Working out what a nanobody needs to hold a bacterial ParA/MinD-type protein

Target, a CobQ/CobB/MinD/ParA nucleotide-binding domain-containing protein from Bacteria: MLILVGGEKGGSGKSCLAQNIAVHLKTSLNANILMVDCDPQRTTSDWIQARNEDESLPGINCIQLYGKIRKDLLSLEGGYDFVIVDCGGQDNLAMRAAMSVAKYVLIPLRPKRRDLKTLPHMEDMLSTCKMVNPKMVASFVITQCPALPSQVQRILDAKDVCRSFGLHVLDSVTFSRNIYDDSEESGRSVIEIEQDGKAAAEIAAIVDELFAIQQEDSHEFN
Starting binder, a nanobody (VHH) of 122 residues: QVQLQESGGGLVQAGGSLRLSCAKSGRTSGLNTMGWFRQAPGKEREFVAAIILGIGFTNYADSVKGRFTILRDKGMNTAYLQMNSLEPEDTAVYYCAAGSVSAITDPTYAFWGQGTQVTVSS

Predicted starting complex, target first:
């Protein structure tokens, strides 16, 4: 199964989200994971390399792919339980290729006008890719949310803007937390730093909610 | 409240088959994993099989691989356990459970059924 963690706006926490989802699936399901890093800056590749050098951590396979990657993704999918593609707007060909084969597309947005301004273009891209990949399930997630109760309305407003474009957005969010920065620097997931912590619960809830999005097709064997 | 309703247990001869059913109802938001556990007399409850309803990802105990199959319905509210080539050692009370993705093999499932007896005679 292929999961794209994508989006056009840098700084929304795309790679952090992809890394933490990968470890959550690896540890919770004992799943065979491949990460695909489409970012020329190698953020996820370097994180995984540091992780794999730590013998105390379960290893995760990672490769780099760029540009016209559709055929490569199809050939790789059969070898793993999950293929998690970490792809940004700087490689638009790779992101469209991943959308053309993905089961799930998860797009992080901060509750900021600069992030929300990307929604019209993202809606157009998702609608186009949905035509060639009807099984695709896409959702947005609001990330790096302010923790102050007085700022809850910004989070709700960001979700409402997503919905106003006819786009699905998760109820689950991530809050701005130092542990996410610590995770990005250490090769450890937030679940491995603090298993019962609030950040670990945020990642678990995002995965649970993403996998719960209803589809027309189901597998029933009577 | 969440309710789990099990059915399909009973008495079967060795080599026979049974199909267990478990339906979840009520406020089931966030309960995307359904699992089966069993407890034989004098033993601890052990994991049998689980499925993530939204994606169809399955996991099996080694003792049942190739003989048991976990399935789901279109509504994603029912899990089935198809048990083939049954052995006397499969005799147990079978419990349905529902939880999050992180619960798949962990006995910390949030909700449990009442149990259904499966008896395999030689």
């Amino acid at each position: 199964m292929l999961i794209l963690v994508g989006g056009e706006k840098g700084g929304s926490g795309k790679s952090c989200l992809a890394q933490n989802i990968a470890v959550h699936l690896k540890t919770s399901l004992n799943a065979n994971i491949l990460m695909v890093d489409c970012d020329p800056q190698r953020t996820t590749s370097d994180w995984i390399q540091a992780r794999n050098e730590d013998e105390s951590l379960p290893g995760i396979n990672c490769i780099q792919l760029y540009g016209k990657i559709r055929k490569d993704l199809l050939s790789l999918e059969g070898g793993y339980d999950f293929v998690i593609v970490d792809c940004g707007g700087q490689d638009n060909l790779a992101m469209r290729a991943a959308m053309s084969v993905a089961k799930y597309v998860l797009i992080p947005l901060r509750p900021k006008r600069r992030d929300l301004k990307t929604l019209p273009h993202m809606e157009d891209m998702l609608s186009t890719c949905k035509m060639v990949n009807p099984k695709m399930v896409a959702s947005f997630v609001i990330t790096q949310c302010p923790a102050l109760p007085s700022q809850v309305q910004r989070i709700l407003d960001a979700k409402d803007v997503c919905r106003s474009f006819g786009l699905h957005v998760l109820d689950s969010v991530t809050f701005s937390r130092n542990i996410y920065d610590d995770s990005e620097e250490s090769g450890r997931s937030v679940i491995e730093i603090e298993q019962d912590g609030k950040a670990a619960a945020e990642i678990a809830a995002i995965v649970d909610e993403l996998f719960a999005i209803q589809q027309e097709d189901s597998h029933e064997f009577n | 409240q969440v309710q789990l309703q099990e059915s399909g247990g009973g008495l079967v001869q060795a080599g026979g088959s049974l199909r267990l059913s478990c339906a979840k109802s009520g406020r089931t938001s966030g309960l995307n994993t359904m699992g089966w556990f069993r407890q034989a007399p004098g033993k601890e409850r052990e994991f049998v099989a689980a499925i993530i309803l939204g994606i169809g990802f399955t996991n099996y105990a080694d003792s049942v691989k190739g003989r048991f199959t976990i399935l789901r319905d279109k509504g994603m509210n029912t899990a089935y356990l198809q048990m083939n080539s049954l052995e006397p050692e499969d005799t147990a009370v079978y419990y349905c459970a529902a939880g999050s993705v992180s619960a798949i093999t962990d006995p910390t499932y949030a909700f449990w059924g009442q149990g259904t007896q499966v008896t395999v005679s030689s």

The part of the target considered here combines three kinds of surface. Helices supply His24, Ser28, Leu29, Val207, Asp208, Phe211 and Ala212; strands supply Met1, Phe82 and Tyr104; loops supply Asn30, Ala31, Asp81 and the stretch from Ser218 to Phe221. It is a largely greasy patch with acidic residues at its edges. Binder residues are numbered sequentially along the chain shown, not by an antibody scheme. All structures here are computed, and whether each change helps or hurts binding is likewise a computational prediction that no measurement has confirmed. The model finds no dependable placement for the starting binder, which serves as the first reference.

Begin with Phe57 in the binder's CDR2. With no reliable placement, its contacts are unknown. The mutation Phe57Gln swaps a large aromatic ring for a polar, uncharged side chain. Could you say whether it is a favourable change for binding the target?

No, it is predicted to be unfavourable, by a plain margin, so the reference stays as it was. The variant has no dependable placement either, so contacts cannot explain the result.

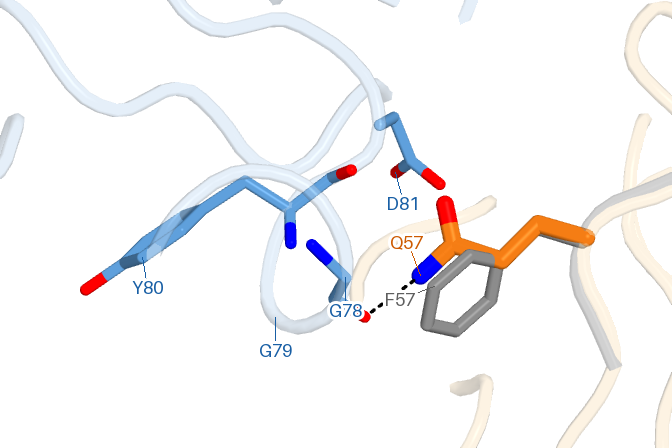
Close-up of Phe57Gln, with the old side chain in grey, the new one in orange and target residues Gly78, Gly79, Tyr80 and Asp81 in blue, the old binder being laid onto the new pose. Dashes in these pictures mark polar contacts in a single prediction; the text counts only contacts that most of the models share.

Next comes Asn32 in CDR1, whose contacts are also unknown. Asn32Val replaces a polar amide with a small, branched, greasy side chain. Does this mutation do anything to binding at all?

Yes, it is predicted to strengthen it, and by a large margin. The variant becomes the reference. The binder now has a usable modelled placement, in which Val32 rests against the target's Ala212. A likely reason is that valine suits this small nonpolar surface better than asparagine does.

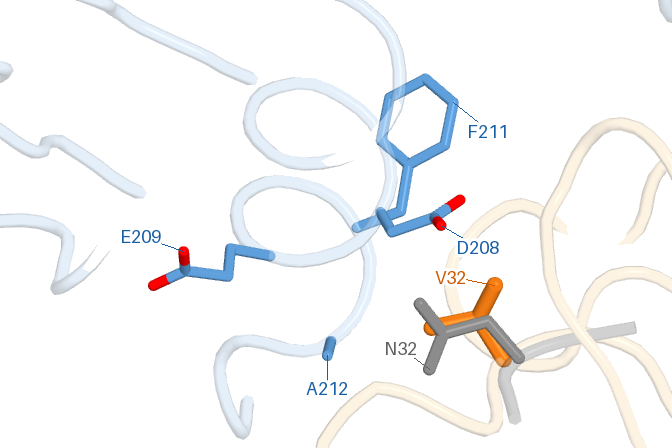
Close-up of Asn32Val with target residues Asp208, Glu209, Phe211 and Ala212.

In CDR3, the reference's Thr105 hydrogen-bonds through its side chain to the backbone of the target's Ser28, and also lies against Ser28 and Leu29. Thr105Tyr brings in a much larger aromatic side chain. How is binding affected?

Positively, according to the prediction, and plainly so; this variant is the new reference. Tyr105 gives up the bond to Ser28 but keeps its contact with Leu29. Elsewhere, the binder's Lys74 gains contact with the target's His219, while the binder's Val101 loses Val207. Perhaps the broad ring covers leucine better than threonine could, though the other shifts may contribute.

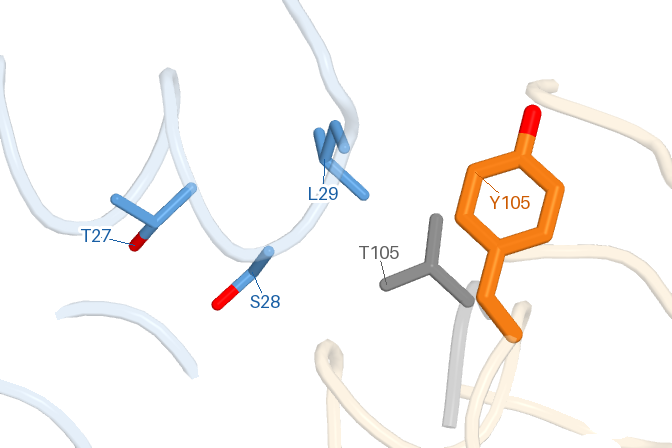
Close-up of Thr105Tyr with target residues Thr27, Ser28 and Leu29.

Ile55, in CDR2, sits against the target's Met1 and Phe211. Ile55Tyr exchanges a compact aliphatic side chain for a bulkier aromatic one carrying a hydroxyl. Is this a favourable change for binding the target?

No, it is predicted to be strongly unfavourable, and the reference is kept. The model no longer finds a dependable placement. Tyrosine may simply be too large, or too polar at its tip, for the space isoleucine fills.

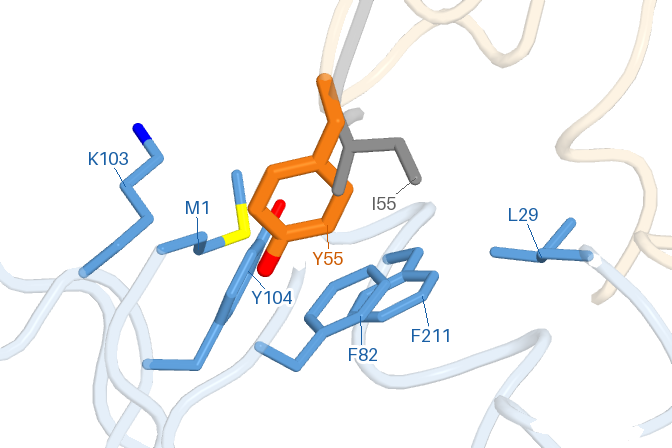
Close-up of Ile55Tyr, the variant laid onto the earlier design's pose, with target residues Met1, Leu29, Phe82, Lys103, Tyr104 and Phe211.

Gly30 in CDR1 makes only glancing contact with the target's Asp208, Glu209 and Ala212. Gly30His adds a sizeable polar ring near those two acids. Does it do anything to binding?

Not really: the prediction is neutral, and the reference does not change. His30 only grazes Asp208. Meanwhile the binder's Val32 loses contact with the target's Phe211, and Lys74 loses His219. The added ring seems to find no firm partner of its own.

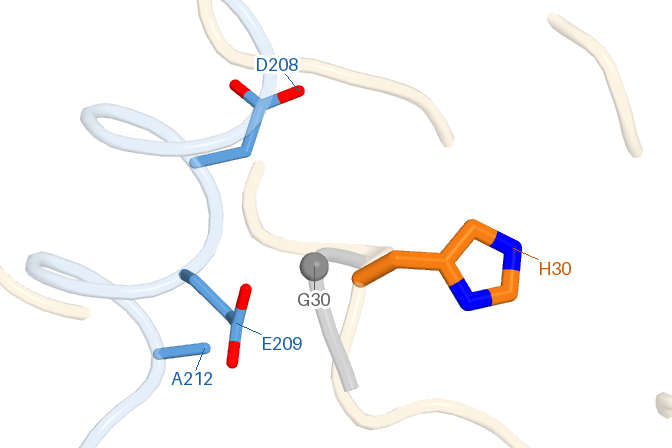
Close-up of Gly30His with target residues Asp208, Glu209 and Ala212.

Its neighbour Ser29, also in CDR1, lightly brushes the target's Glu209. Ser29Thr keeps the hydroxyl and adds one methyl group. How would binding be affected?

It isn't, really, as far as the prediction can tell, and the reference is retained. Thr29 does sit more firmly against Glu209, but the binder's Lys74 loses its contacts with the target's Ser218 and His219. The local gain and the distant loss may roughly cancel.

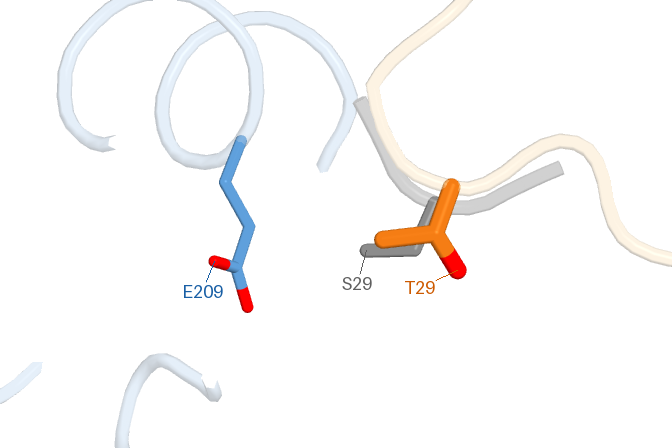
Close-up of Ser29Thr with target residue Glu209.

Now four mutations arrive together: Gly30Tyr/Phe57Tyr/Ser100Ala/Ile104Phe. In the reference, Gly30 grazes the target's Asp208, Glu209 and Ala212; Phe57 touches Leu29 only slightly; Ser100, in CDR3, skims Asp208; and Ile104, also in CDR3, lightly meets Ser28 and Leu29. Is the combination favourable for binding the target?

Yes, it is predicted to be favourable, by a plain margin, and it becomes the reference. The whole placement shifts. Tyr57 now hydrogen-bonds through its side chain to the backbone of the target's Leu29 and lies against Leu29, Asp81 and Phe82. Phe104 settles on Leu29, Ala100 still only skims Asp208, and Tyr30 has no steady contact. The binder's Ile52 gains Phe211, and Tyr105 gains a side-chain hydrogen bond to Leu29's backbone. Against that, Val32 loses Phe211, Lys74 loses Ser218, and Gly54 loses a hydrogen bond from its backbone to the target's Tyr104. The added aromatic contact around Leu29 is a plausible reason, but the four mutations were never separated, so none can claim the credit.

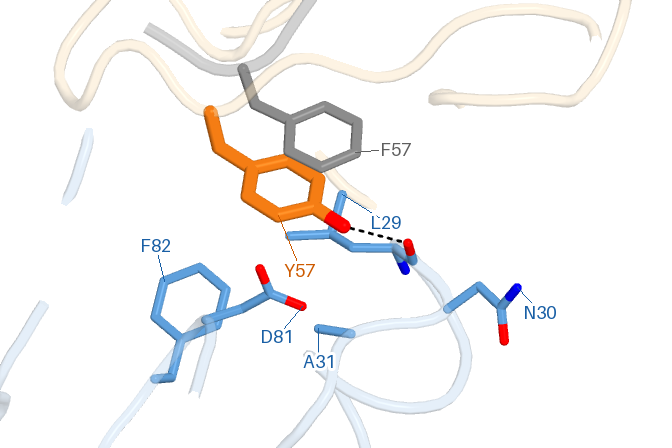
Close-up of Phe57Tyr, one of the four mutations, with target residues Leu29, Asn30, Ala31, Asp81 and Phe82.

Ala100 in CDR3 barely meets the target's Asp208. Ala100His offers that acid a larger side chain able to hydrogen-bond. Does this mutation change binding?

Yes, it is predicted to weaken it, and by a large margin, so the reference stands. His100 does form a hydrogen bond with Asp208 and rests against it. Val101 also gains Asp208, and the backbones of Gly54 and Gly75 gain hydrogen bonds to the target's Tyr104 and Gln214. But Ile52 loses Phe211, and both Tyr57 and Tyr105 lose their hydrogen bonds to Leu29's backbone. The new polar contacts probably do not repay those losses.

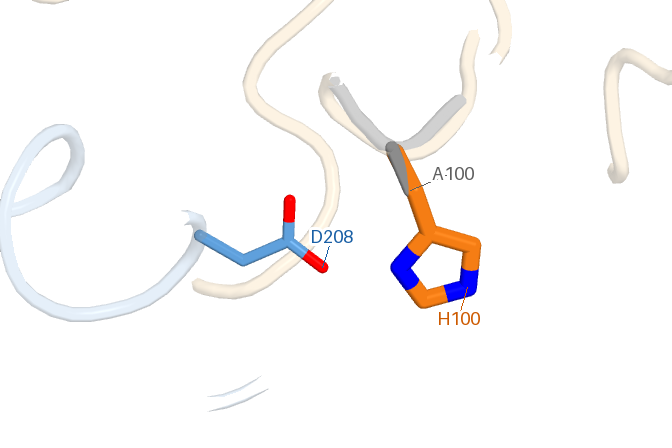
Close-up of Ala100His with target residue Asp208.

Ile55 returns, in a changed setting: it now lies against the target's Met1, Phe82, Tyr104 and Phe211. How is binding affected by Ile55Tyr this time?

Negatively, the prediction says, and again by a large margin; the reference is unchanged. No dependable placement survives. As before, the likely trouble is a bigger, partly polar side chain where a compact greasy one is already well surrounded.

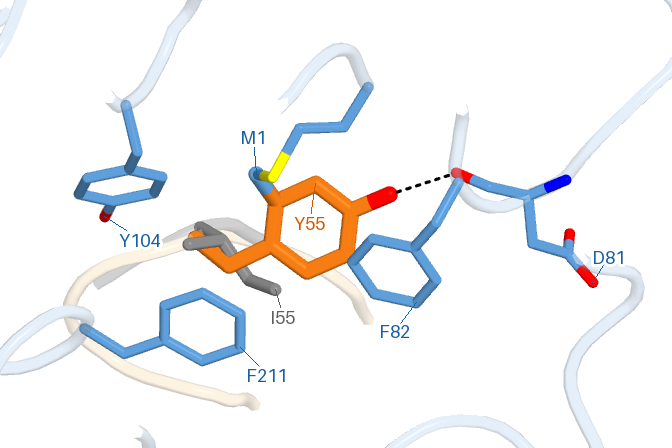
Close-up of Ile55Tyr in the newer reference, with target residues Met1, Asp81, Phe82, Tyr104 and Phe211.

Val101 in CDR3 lies against the target's Leu29 and Phe211, while its backbone hydrogen-bonds to Asp208. Val101Asn keeps a similar size but turns the side chain polar. Would you call that favourable for binding the target?

No, it is predicted to be strongly unfavourable, and the reference is kept. The model loses its dependable placement of the binder. Asparagine's polar amide is probably a poor match for leucine and phenylalanine.

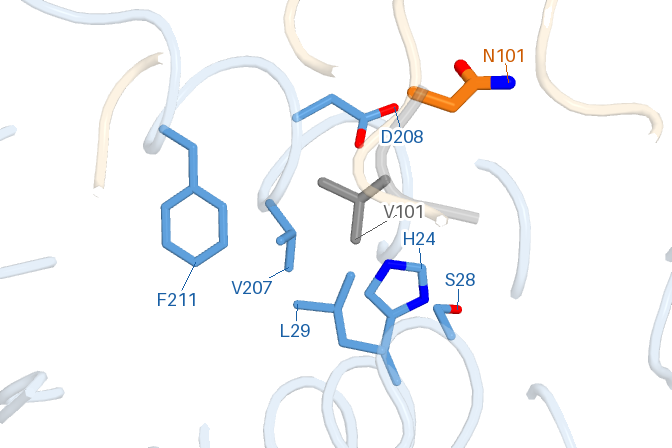
Close-up of Val101Asn with target residues His24, Ser28, Leu29, Val207, Asp208 and Phe211.

Tyr57 in CDR2 hydrogen-bonds to the backbone of the target's Leu29 and lies against Leu29, Asp81 and Phe82. Tyr57Arg puts a positive charge beside the negative Asp81. Does it do anything to binding?

Yes, it is predicted to weaken it, by a large margin, so the reference remains. Arg57 keeps the hydrogen bond to Leu29's backbone and forms a salt bridge with Asp81, but no longer packs against Leu29 or Phe82. Val32 gains Phe211, and Gly54's backbone gains hydrogen bonds to Tyr104 and to Phe211's backbone; Ile52 loses Phe211, and Tyr105 loses its bond to Leu29. The charge pair seems not to make up for the missing aromatic ring.

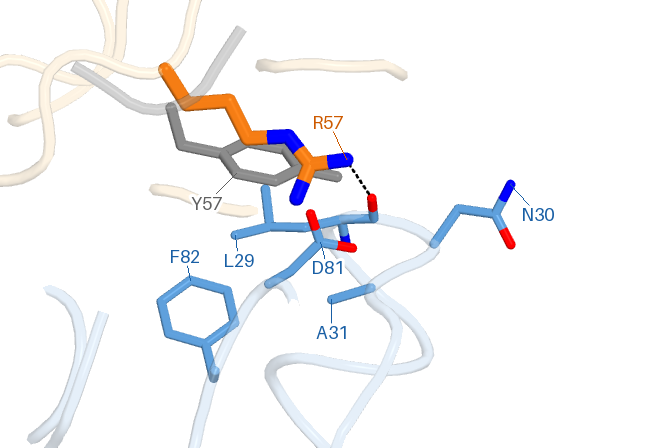
Close-up of Tyr57Arg with target residues Leu29, Asn30, Ala31, Asp81 and Phe82.

Ser29 in CDR1 is now only grazing the target's Ala212. Ser29His introduces a larger ring. How does binding respond?

Negatively, by a plain margin, in the prediction; the reference is not replaced. His29 still grazes Ala212 and adds an equally faint touch on Asp171. These contacts do not explain the loss.

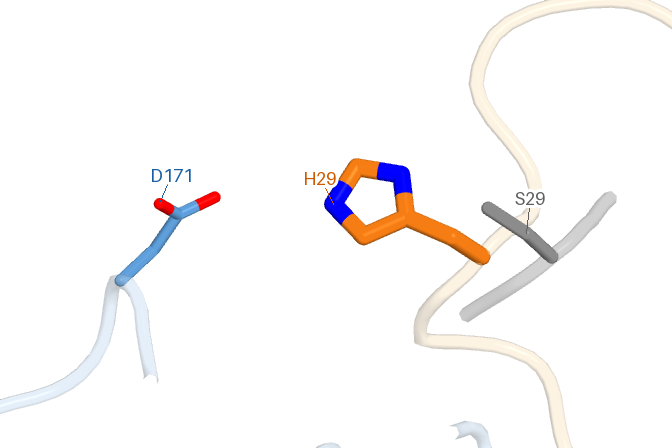
Close-up of Ser29His with target residue Asp171.

Ile52 in CDR2 sits against the target's Leu29 and Phe211. Ile52Ser leaves a small polar side chain in its place. Is this favourable for binding the target?

No, the prediction is strongly unfavourable, and the reference stays. No dependable placement remains. Serine is probably too small and too polar to fill isoleucine's place between two greasy residues.

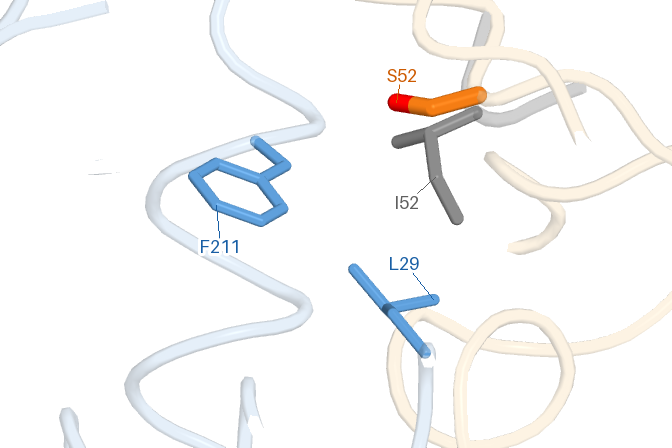
Close-up of Ile52Ser, the variant laid onto the earlier design's pose, with target residues Leu29 and Phe211.

Asp106, in CDR3, has no steady contact with the target. Asp106Tyr trades its negative charge for a large aromatic side chain. Does that do anything to binding?

Yes, it is predicted to strengthen it, by a plain margin, and the variant becomes the reference. Yet Tyr106 has no steady contact with the target either, so the contacts leave this gain unexplained.

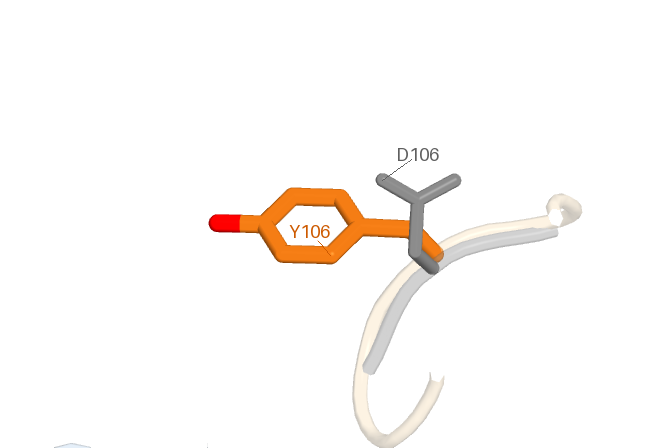
Close-up of Asp106Tyr, with no target residue close enough to be drawn.

That last variant is the best of the series. It differs from the starting binder by Gly30Tyr/Asn32Val/Phe57Tyr/Ser100Ala/Ile104Phe/Thr105Tyr/Asp106Tyr, is predicted to bind far better, and has a confidently modelled interface.

Best binder: QVQLQESGGGLVQAGGSLRLSCAKSGRTSYLVTMGWFRQAPGKEREFVAAIILGIGYTNYADSVKGRFTILRDKGMNTAYLQMNSLEPEDTAVYYCAAGAVSAFYYPTYAFWGQGTQVTVSS

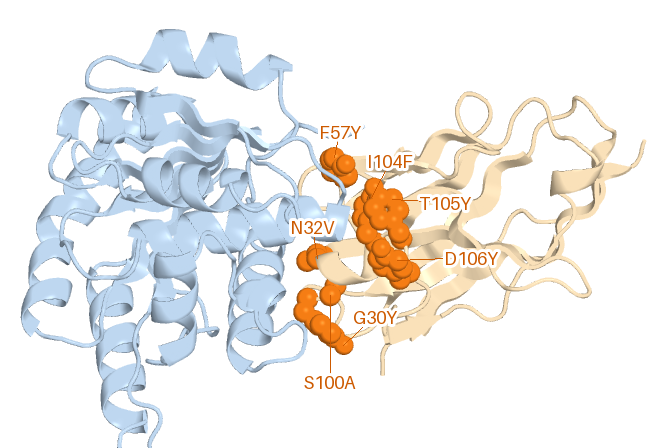
The whole final complex, with the target in pale blue, the binder in pale orange and the side chains that differ from the start as orange spheres.

What does this target want from a binder? The predictions favour a greasy core with aromatic side chains around the target's Leu29. Positions 52, 55 and 101 do best with the compact aliphatic residues they began with: serine at 52, tyrosine at 55 (twice) and asparagine at 101 all cost the binder its dependable placement. Position 32 favours valine over asparagine, beside Asp208 and Ala212.

Position 57 favours an aromatic residue, since glutamine did worse than phenylalanine and arginine much worse than tyrosine. Whether tyrosine beats phenylalanine there is unsettled, because that swap came in a group, as did phenylalanine at 104. Tyrosine at 105 is favoured over threonine, and in the best binder it bonds to Leu29's backbone and lies against Leu29 and Asn30. Tyrosine at 106 also helps, for reasons the contacts do not show.

At the edges, position 29 tolerates threonine but not histidine, and histidine at 30 changes little. What to avoid is polar or oversized side chains in the greasy core, and reaching for the target's acids at the core's expense: histidine at 100 and arginine at 57 both gained a polar contact with an acid, yet were predicted to bind much worse.